The target was 7,8-dihydroneopterin aldolase: MDTMTLNGMKFYGYHGVFAEENKLGQQFWVDLVLRMDLEKAAQSDDLNESINYAELHALTKKIVEGPPCKLIEALAGRIASSLLQTYTGIHELTVRVTKPNPPFDIHFDGVVVELRRKRDEHGQIVPV

The starting binder was a nanobody, numbered sequentially along its chain: QVQLVESGGGMVQPGGSLRLSCAASGFTFSSYSMAWVRRAPGKGPEWVSTILYDSVLTYYADSVKGRFTISRDNAKNTLYLQMNSLKPEDTALYYCARNLGGYSLTSMKGLDYWGQGTQVTVSS

Predicted starting complex, target first:
């Protein structure tokens, strides 16, 4: 199935379980992989046959910069649910949320959570 | 069965204001993005505005941006369009429509149910 990928969207947010994270904030990275049919857009050069990636960015930005989550799992889930509910043309969505510089004594290159979601035959958003 | 009933149209002078309402029933209103579409005399339909199911984002056609405001009340299953600084070219039959949100939120593609429309006439 064809894909559209938004790589490395960077936002400033206040998600986390520590008070310091909620007060000071930090950078969060979001990657999206949309599985969708792009044939009509590829043939027509018509934006209305595709998803405007500026819209995808704006909606993701609103969620990440909105009310904070404690867990980046919850943040990723909220992004996935909002996008799949908004755009019925997405067959499957992968959301990656990265916390690149968590504020504690752990020596690694950040934490990544990746969720895969689809719509079932009843319209419910479920794991792949 | 899906029903969308528009109201609030009428005659108004240039520079005036109107507020359109759309009462929705027969579906879970809060689960769907909604749109306004208009059809001017002798012309085809033109997308006017879209609001997401949760009101997080709104979109407007360039011709109405800054003058029209879309809103919704999910508790009352009602969609609104506040129209300010009305011009004669805004004269049209205004439709409320349900947006499935296929690929585009800023076009008429993906609008599956439409109301009967409410007439807005802007003239002296």
């Amino acid at each position: 199935m064809d894909t559209m990928t938004l790589n490395g969207m960077k936002f400033y947010g206040y998600h986390g379980v520590f008070a310091e994270e909620n007060k000071l904030g930090q950078q969060f990275w979001v990657d999206l992989v949309l599985r969708m049919d792009l044939e009509k857009a590829a043939q027509s050069d018509d934006l209305n046959e595709s998803i405007n990636y500026a819209e995808l960015h704006a909606l993701t930005k609103k969620i990440v910069e909105g009310p904070p989550c404690k867990l980046i799992e919850a943040l990723a889930g909220r992004i996935a649910s909002s996008l799949l509910q908004t755009y019925t043309g997405i067959h499957e969505l992968t959301v990656r949320v990265t916390k690149p510089n968590p504020p504690f004594d752990i020596h690694f290159d950040g934490v990544v959570v990746e969720l895969r979601r689809k719509r079932d035959e009843h319209g419910q958003i479920v794991p792949v | 069965q899906v029903q969308l009933v528009e109201s609030g149209g009428g005659m108004v002078q240039p520079g005036g204001s109107l507020r359109l309402s759309c009462a929705a029933s027969g579906f879970t209103f809060s689960s769907y993005s909604m749109a306004w579409v208009r059809r001017a005399p002798g012309k085809g339909p033109e997308w006017v505005s879209t609001i997401l199911y949760d009101s997080v984002l709104t979109y407007y056609a360039d011709s109405v941006k800054g003058r029209f405001t879309i809103s919704r009340d999910n508790a009352k299953n009602t969609l609104y369009l506040q129209m300010n600084s009305l011009k004669p070219e805004d004269t049209a039959l205004y439709y409320c429509a349900r947006n499935l949100g296929g690929y585009s939120l800023t076009s008429m593609k993906g609008l599956d149910y439409w109301g009967q429309g409410t007439q807005v006439t802007v003239s002296s």

Every structure and effect here was predicted by computer, with nothing measured in a lab.

Ser104→Asp, in the binder's CDR3 loop, rendered it far less potent in predicted binding. The serine had hydrogen-bonded to the target's Asn48 and rested against it, whereas the variant could not be placed reliably. The new negative charge may have been repelled by the target's nearby Glu55. The starting design remained the reference, the best so far and the basis for the next mutation.

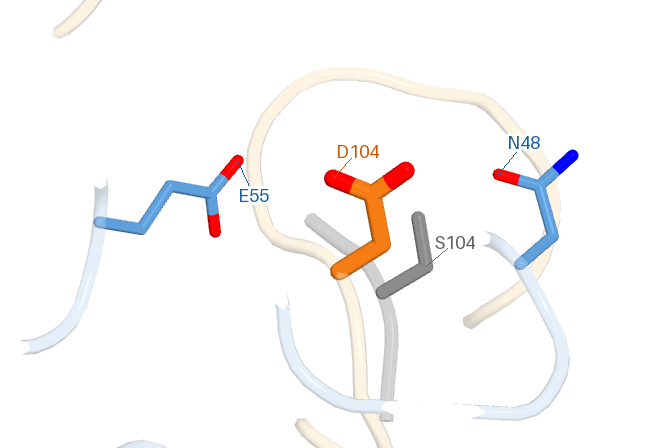
Ser104→Asp beside the target's Asn48 and Glu55, with the old side chain gray, the new one orange and target residues blue. Here and below, any dashes link polar atoms that lie close in one sampled model; only those that persist from model to model count as bonds in the text.

Gly101→Pro, also in CDR3, was marked by the prediction as probably a much worse binder. Gly101 had formed a backbone-to-backbone hydrogen bond with the target's Thr88. Proline lacks an amide hydrogen and restricts backbone angles, either of which could explain why no dependable binding arrangement emerged. Glycine stayed.

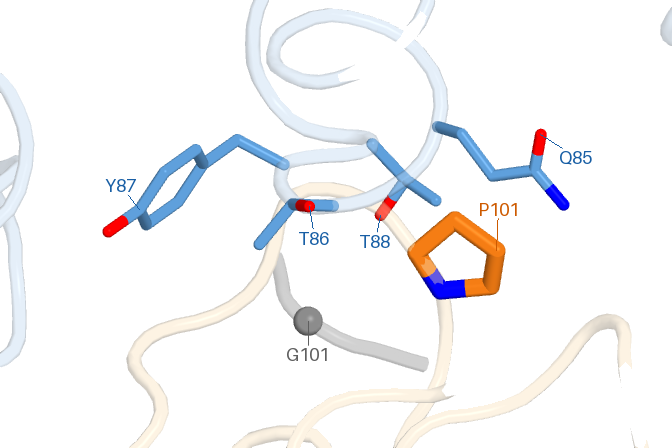
Gly101→Pro laid onto the earlier design's pose, near the target's Gln85, Thr86, Tyr87 and Thr88.

The modelled grip of the Leu105→Glu variant loosened sharply. This CDR3 leucine had nestled against the target's Glu55, Thr86 and Tyr87, and with glutamate the binder's position became uncertain. The mutation probably sacrificed nonpolar packing while bringing like charges together, and it was dropped.

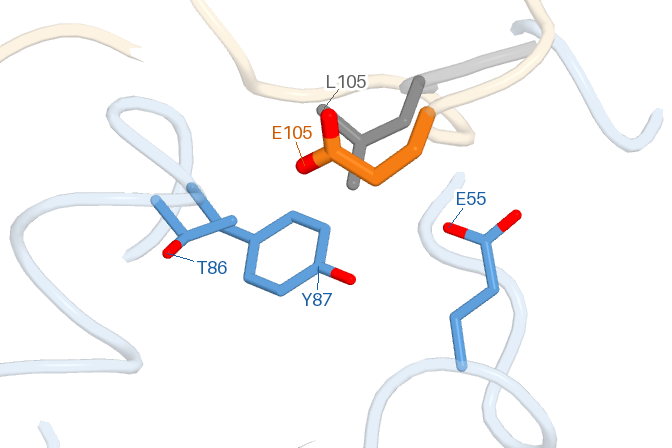
Leu105→Glu with the target's Glu55, Thr86 and Tyr87.

The Tyr59→His + Gly102→Tyr variant showed greatly improved predicted binding and became the reference. In CDR2, residue 59 only grazed the target's Glu55 before and after. In CDR3, Tyr102 kept glycine's backbone hydrogen bond with the target's Gly89 and added packing against that residue. The backbone pairing with the target's Thr88 moved from the binder's Gly101 to Leu100, while the backbones of its Tyr103 and Thr106 gained bonds to the target's Asn52 and Glu55, respectively. This suggested a better-seated loop, although neither mutation was tested alone and neither could claim the credit.

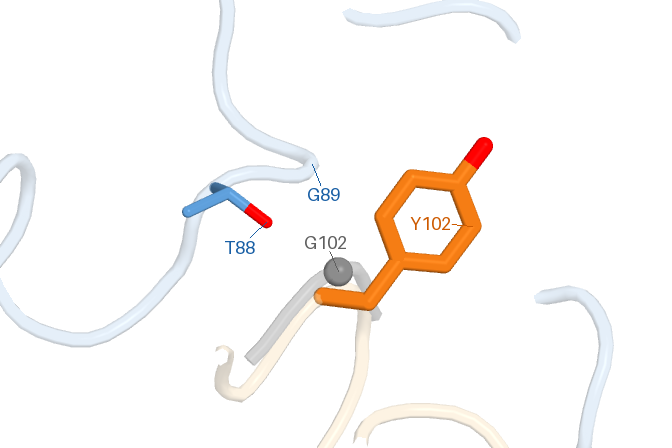
Gly102→Tyr beside the target's Thr88 and Gly89.

Thr106→Gln made the binder more potent in computed binding. Both residues hydrogen-bonded to the target's Glu55 through backbone and side chain, but glutamine also lay against it. Its greater length seemingly added contact from CDR3 without giving up the polar bonds. This design became the reference.

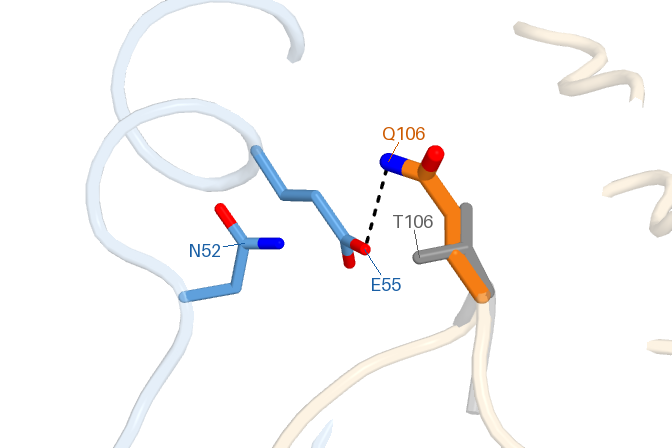
Thr106→Gln near the target's Asn52 and Glu55.

For Tyr53→Asn in CDR2, the predicted verdict was a much poorer binder. The tyrosine had leaned on the target's Gln85, while the shorter asparagine found no lasting partner. Elsewhere, the binder's Tyr103 lost its backbone bond with the target's Asn52, and the binder's Ser104 switched from the target's Glu55 to Asn48. The ring may therefore have helped orient the whole binder, and it was retained.

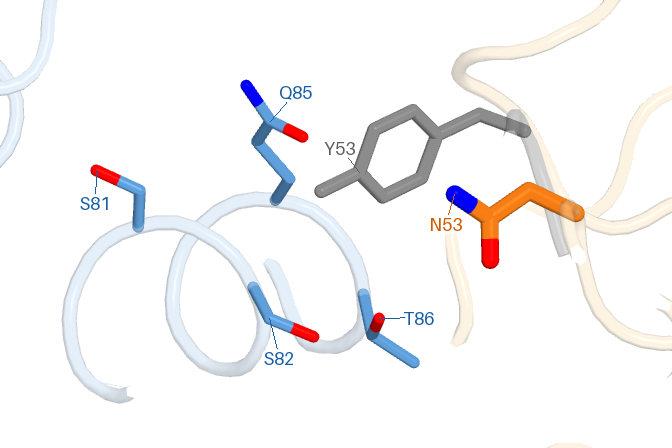
Tyr53→Asn with the target's Ser81, Ser82, Gln85 and Thr86.

With Leu105→Pro, the binder's expected hold on the target slackened greatly. In the reference, Leu105 hydrogen-bonded through its backbone to the target's Glu55 and sat against Thr86 and Tyr87. Proline gave no trustworthy complex, plausibly because it cannot donate a backbone hydrogen bond and would reshape the loop. The reference stood.

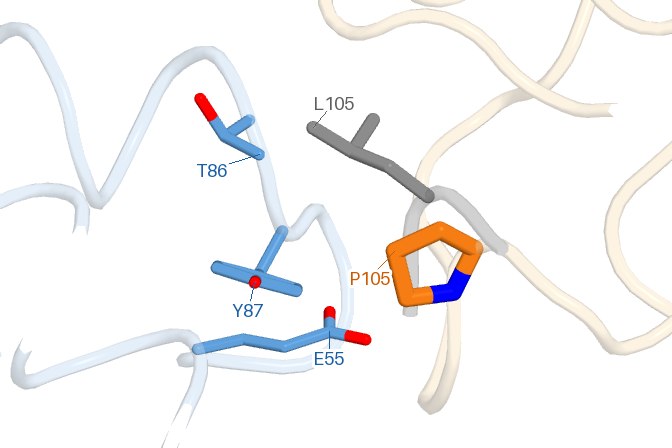
Leu105→Pro beside the target's Glu55, Thr86 and Tyr87.

The Leu105→Met variant showed reduced binding in the prediction and was set aside. Methionine kept the backbone bond to the target's Glu55 and the packing against Thr86 and Tyr87, so the contacts did not explain the loss. It cost less than glutamate or proline had, suggesting that this site partly tolerated a flexible nonpolar chain but preferred leucine's branched shape.

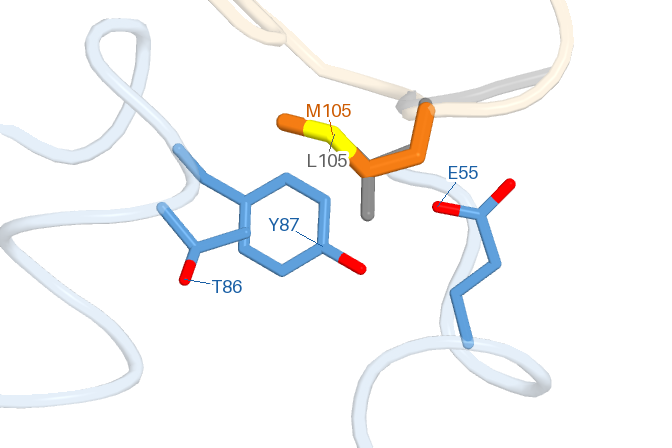
Leu105→Met with the target's Glu55, Thr86 and Tyr87.

Leu57→Lys left the binder much less potent in modelled binding. This CDR2 leucine had covered Ala58, Leu59 and Lys62 on a target helix, and the variant found no convincing placement. Lysine presumably brought a charge onto a largely nonpolar patch, next to another positive charge. Leucine was kept.

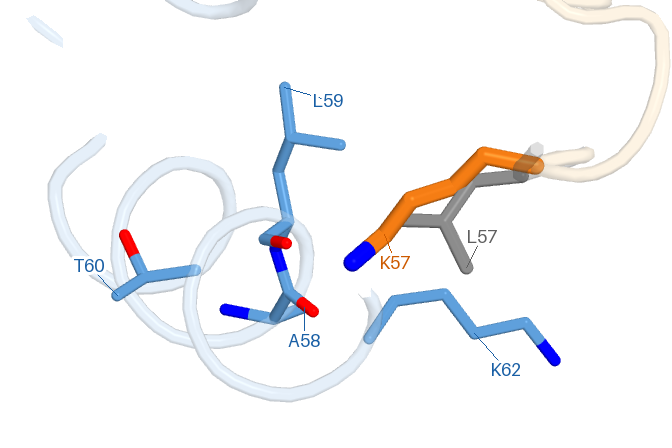
Leu57→Lys laid onto the earlier design's pose, near the target's Ala58, Leu59, Thr60 and Lys62.

The computed reading of Leu100→Asp + Tyr103→Leu, both in CDR3, was a far worse binder. Tyr103 had touched the target's Met36, Glu49, Ser50, Ile51 and Gly89, and hydrogen-bonded to the backbones of Asp37 and Asn52. Leucine lost those bonds and the reach to Met36. Meanwhile, the binder's Asp100 only brushed the target's Thr88, to which Leu100 had been hydrogen-bonded. Either mutation could have contributed, and neither was carried forward.

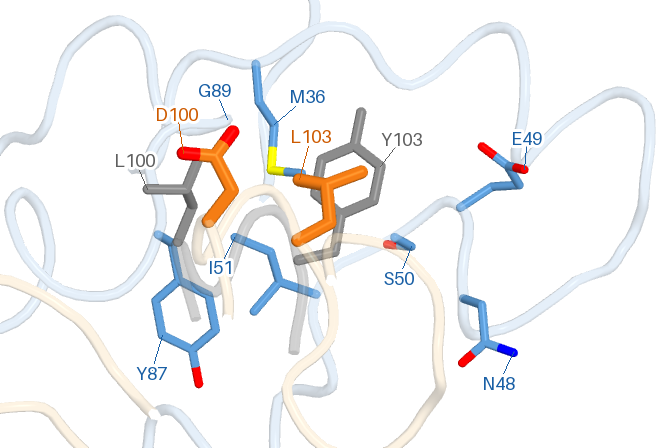
Leu100→Asp + Tyr103→Leu, with target residues including Met36, Glu49, Ser50, Ile51 and Gly89.

The predicted grip of the Leu100→Val variant neither tightened nor loosened appreciably. Valine preserved the backbone hydrogen bonds to the target's Thr88 and added packing there, while the binder's Tyr53 gained a bond to the target's Ser82. These extra contacts brought no clear benefit, so the reference kept leucine.

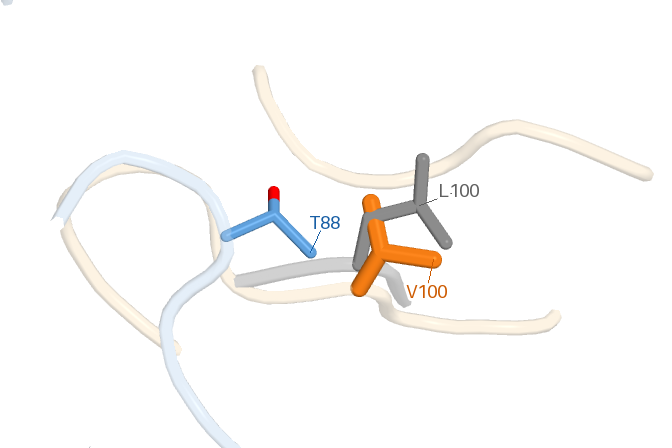
Leu100→Val beside the target's Thr88.

The Leu100→Gly variant showed severely reduced computed binding and was discarded. Leucine's bonds to the target's Thr88 had used backbone atoms that glycine also has, yet no reliable complex resulted. Given that valine was tolerated, a nonpolar side chain may have served to hold this backbone in position.

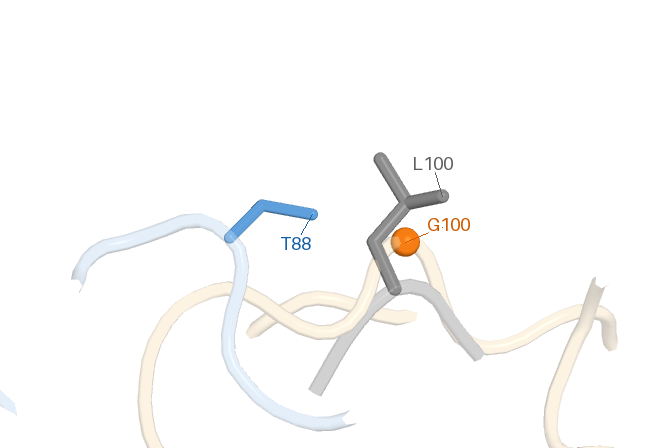
Leu100→Gly next to the target's Thr88.

Leu100→Asp alone rendered the binder less potent in predicted binding. Aspartate retained a backbone hydrogen bond to the target's Thr88, but the backbone-to-backbone pairing slipped to the binder's Gly101. Farther along CDR3, Tyr103 lost its bond to the target's Asn52, and Ser104 and the Gln106 backbone lost theirs to the target's Glu55. A short, charged residue apparently seated the loop less well, and it was not kept. The larger loss in the earlier double mutant implied that Tyr103→Leu had done additional harm.

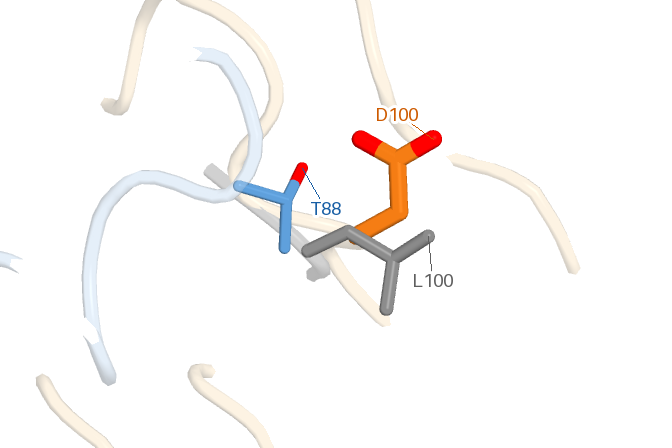
Leu100→Asp with the target's Thr88.

Tyr102→Asp was predicted to give a much weaker binder. The tyrosine had rested on the target's Gly89, with its backbone bonded to Thr88 and Gly89, whereas aspartate left the binding geometry unresolved. A small carboxylate, costly to strip of water, was probably a poor substitute for a ring lying against this target loop. Tyrosine stayed.

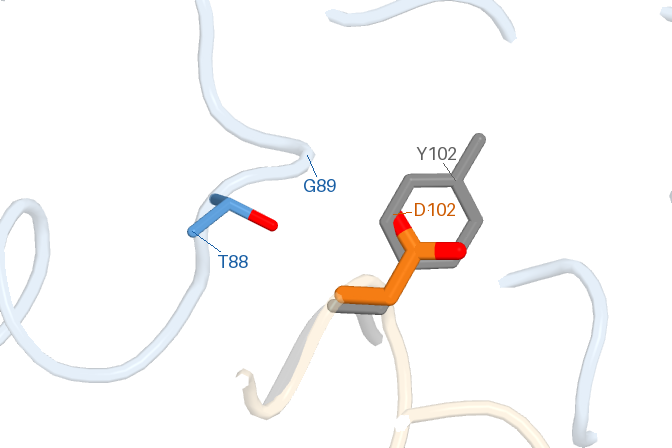
Tyr102→Asp near the target's Thr88 and Gly89.

The modelled grip of the Ser33→Asp variant loosened markedly. This CDR1 serine had made only glancing contact with the target's Thr86, so lost contacts hardly explained why the variant had no settled placement. There may have been too little room or water for a charged group. The reference was unchanged.

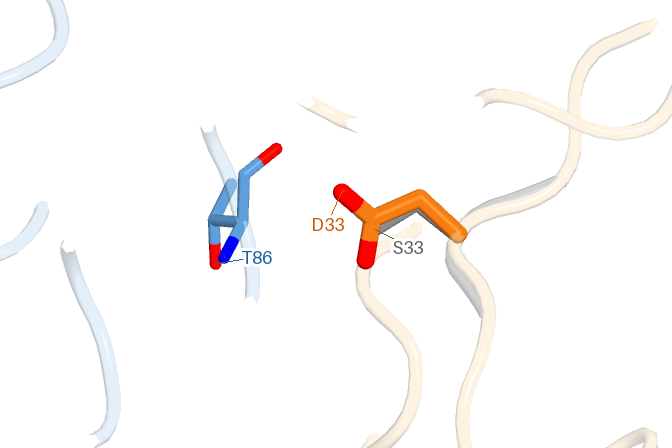
Ser33→Asp laid onto the earlier design's pose, beside the target's Thr86.

The Leu57→Met + Tyr103→Glu variant showed far weaker predicted binding and was not adopted. Met57 maintained leucine's contacts with the target's Ala58, Leu59 and Lys62. The binder's Glu103 kept the backbone bond with the target's Asn52, but lost the bond to Asp37 and the packing against Met36 and Gly89. It also placed a negative charge by the target's Glu49. The contacts thus pointed toward position 103, although the two mutations were not separated.

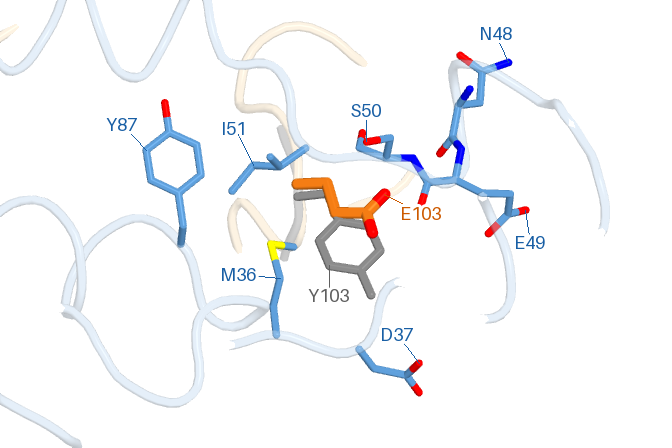
Tyr103→Glu, with target residues including Met36, Asp37, Glu49, Ser50 and Ile51.

Val56→Leu, in CDR2, made the binder more potent in modelled binding. Valine had touched the target's Lys62, and leucine extended this contact to Leu59 and Ile63 on the same helix. The longer side chain likely buried more nonpolar surface. This design became the reference.

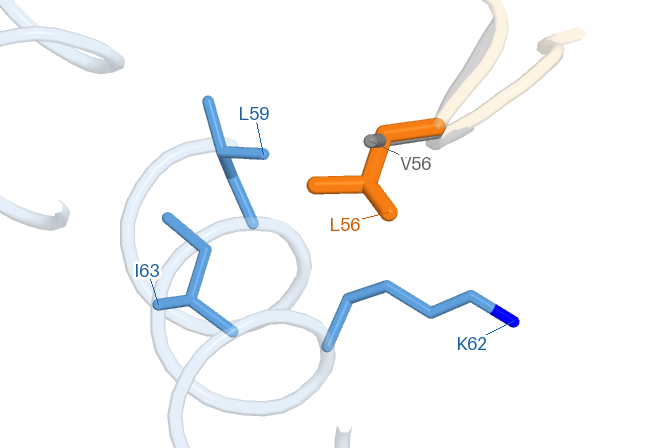
Val56→Leu with the target's Leu59, Lys62 and Ile63.

Gly101→Asp was, by prediction, probably a far worse binder. Glycine had merely skimmed the target's Thr86 and Tyr87, and the aspartate variant could not be positioned with confidence. Together with the proline result, this suggested that the loop needed glycine's small size or backbone freedom here. The mutation was dropped.

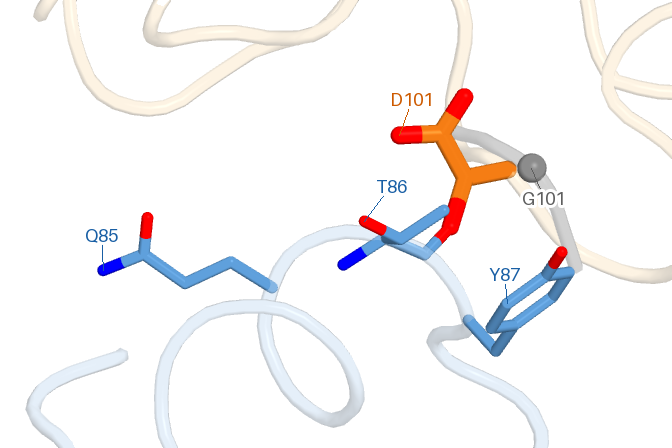
Gly101→Asp near the target's Gln85, Thr86 and Tyr87.

The best design overall carried Val56→Leu + Tyr59→His + Gly102→Tyr + Thr106→Gln and was predicted to bind far better than the start, with a confidently modelled interface: QVQLVESGGGMVQPGGSLRLSCAASGFTFSSYSMAWVRRAPGKGPEWVSTILYDSLLTHYADSVKGRFTISRDNAKNTLYLQMNSLKPEDTALYYCARNLGYYSLQSMKGLDYWGQGTQVTVSS

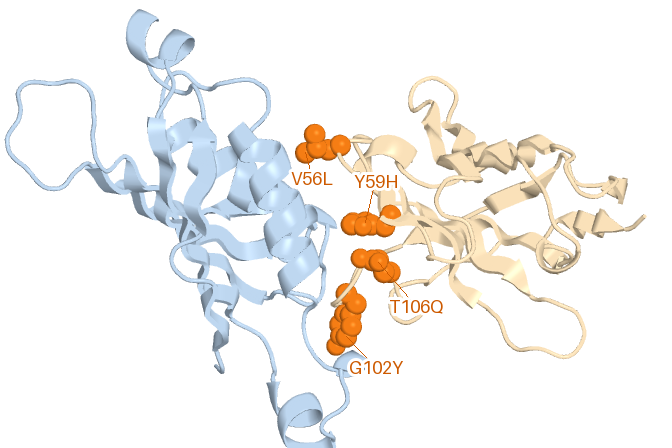
The whole final complex, with the target pale blue, the binder pale orange and the side chains that differ from the start shown as orange spheres.

The predictions favored a binder whose CDR3 backbone paired with the target's Thr88, Gly89 and Asn52. That loop did best with leucine or valine at 100, glycine at 101 and tyrosine at 102, the last introduced only together with His59. Tyr103 made the broadest contact, spanning the target's Met36, Glu49, Ser50, Ile51 and Gly89 and bonding to the backbone of Asp37. Leucine was preferred at 105, against the target's Thr86 and Tyr87, while the neutral, polar Ser104 and Gln106 bonded to the target's Glu55. The binder's Lys109 formed a salt bridge with the target's Glu49 but was never varied. In CDR2, the predictions favored leucines at 56 and 57 over the target helix around Leu59 and Lys62, and a tyrosine at 53 against the target's Gln85. They disfavored acidic residues at binder positions 33 and 100 through 105, lysine at 57, proline at 101 or 105, and glycine at 100.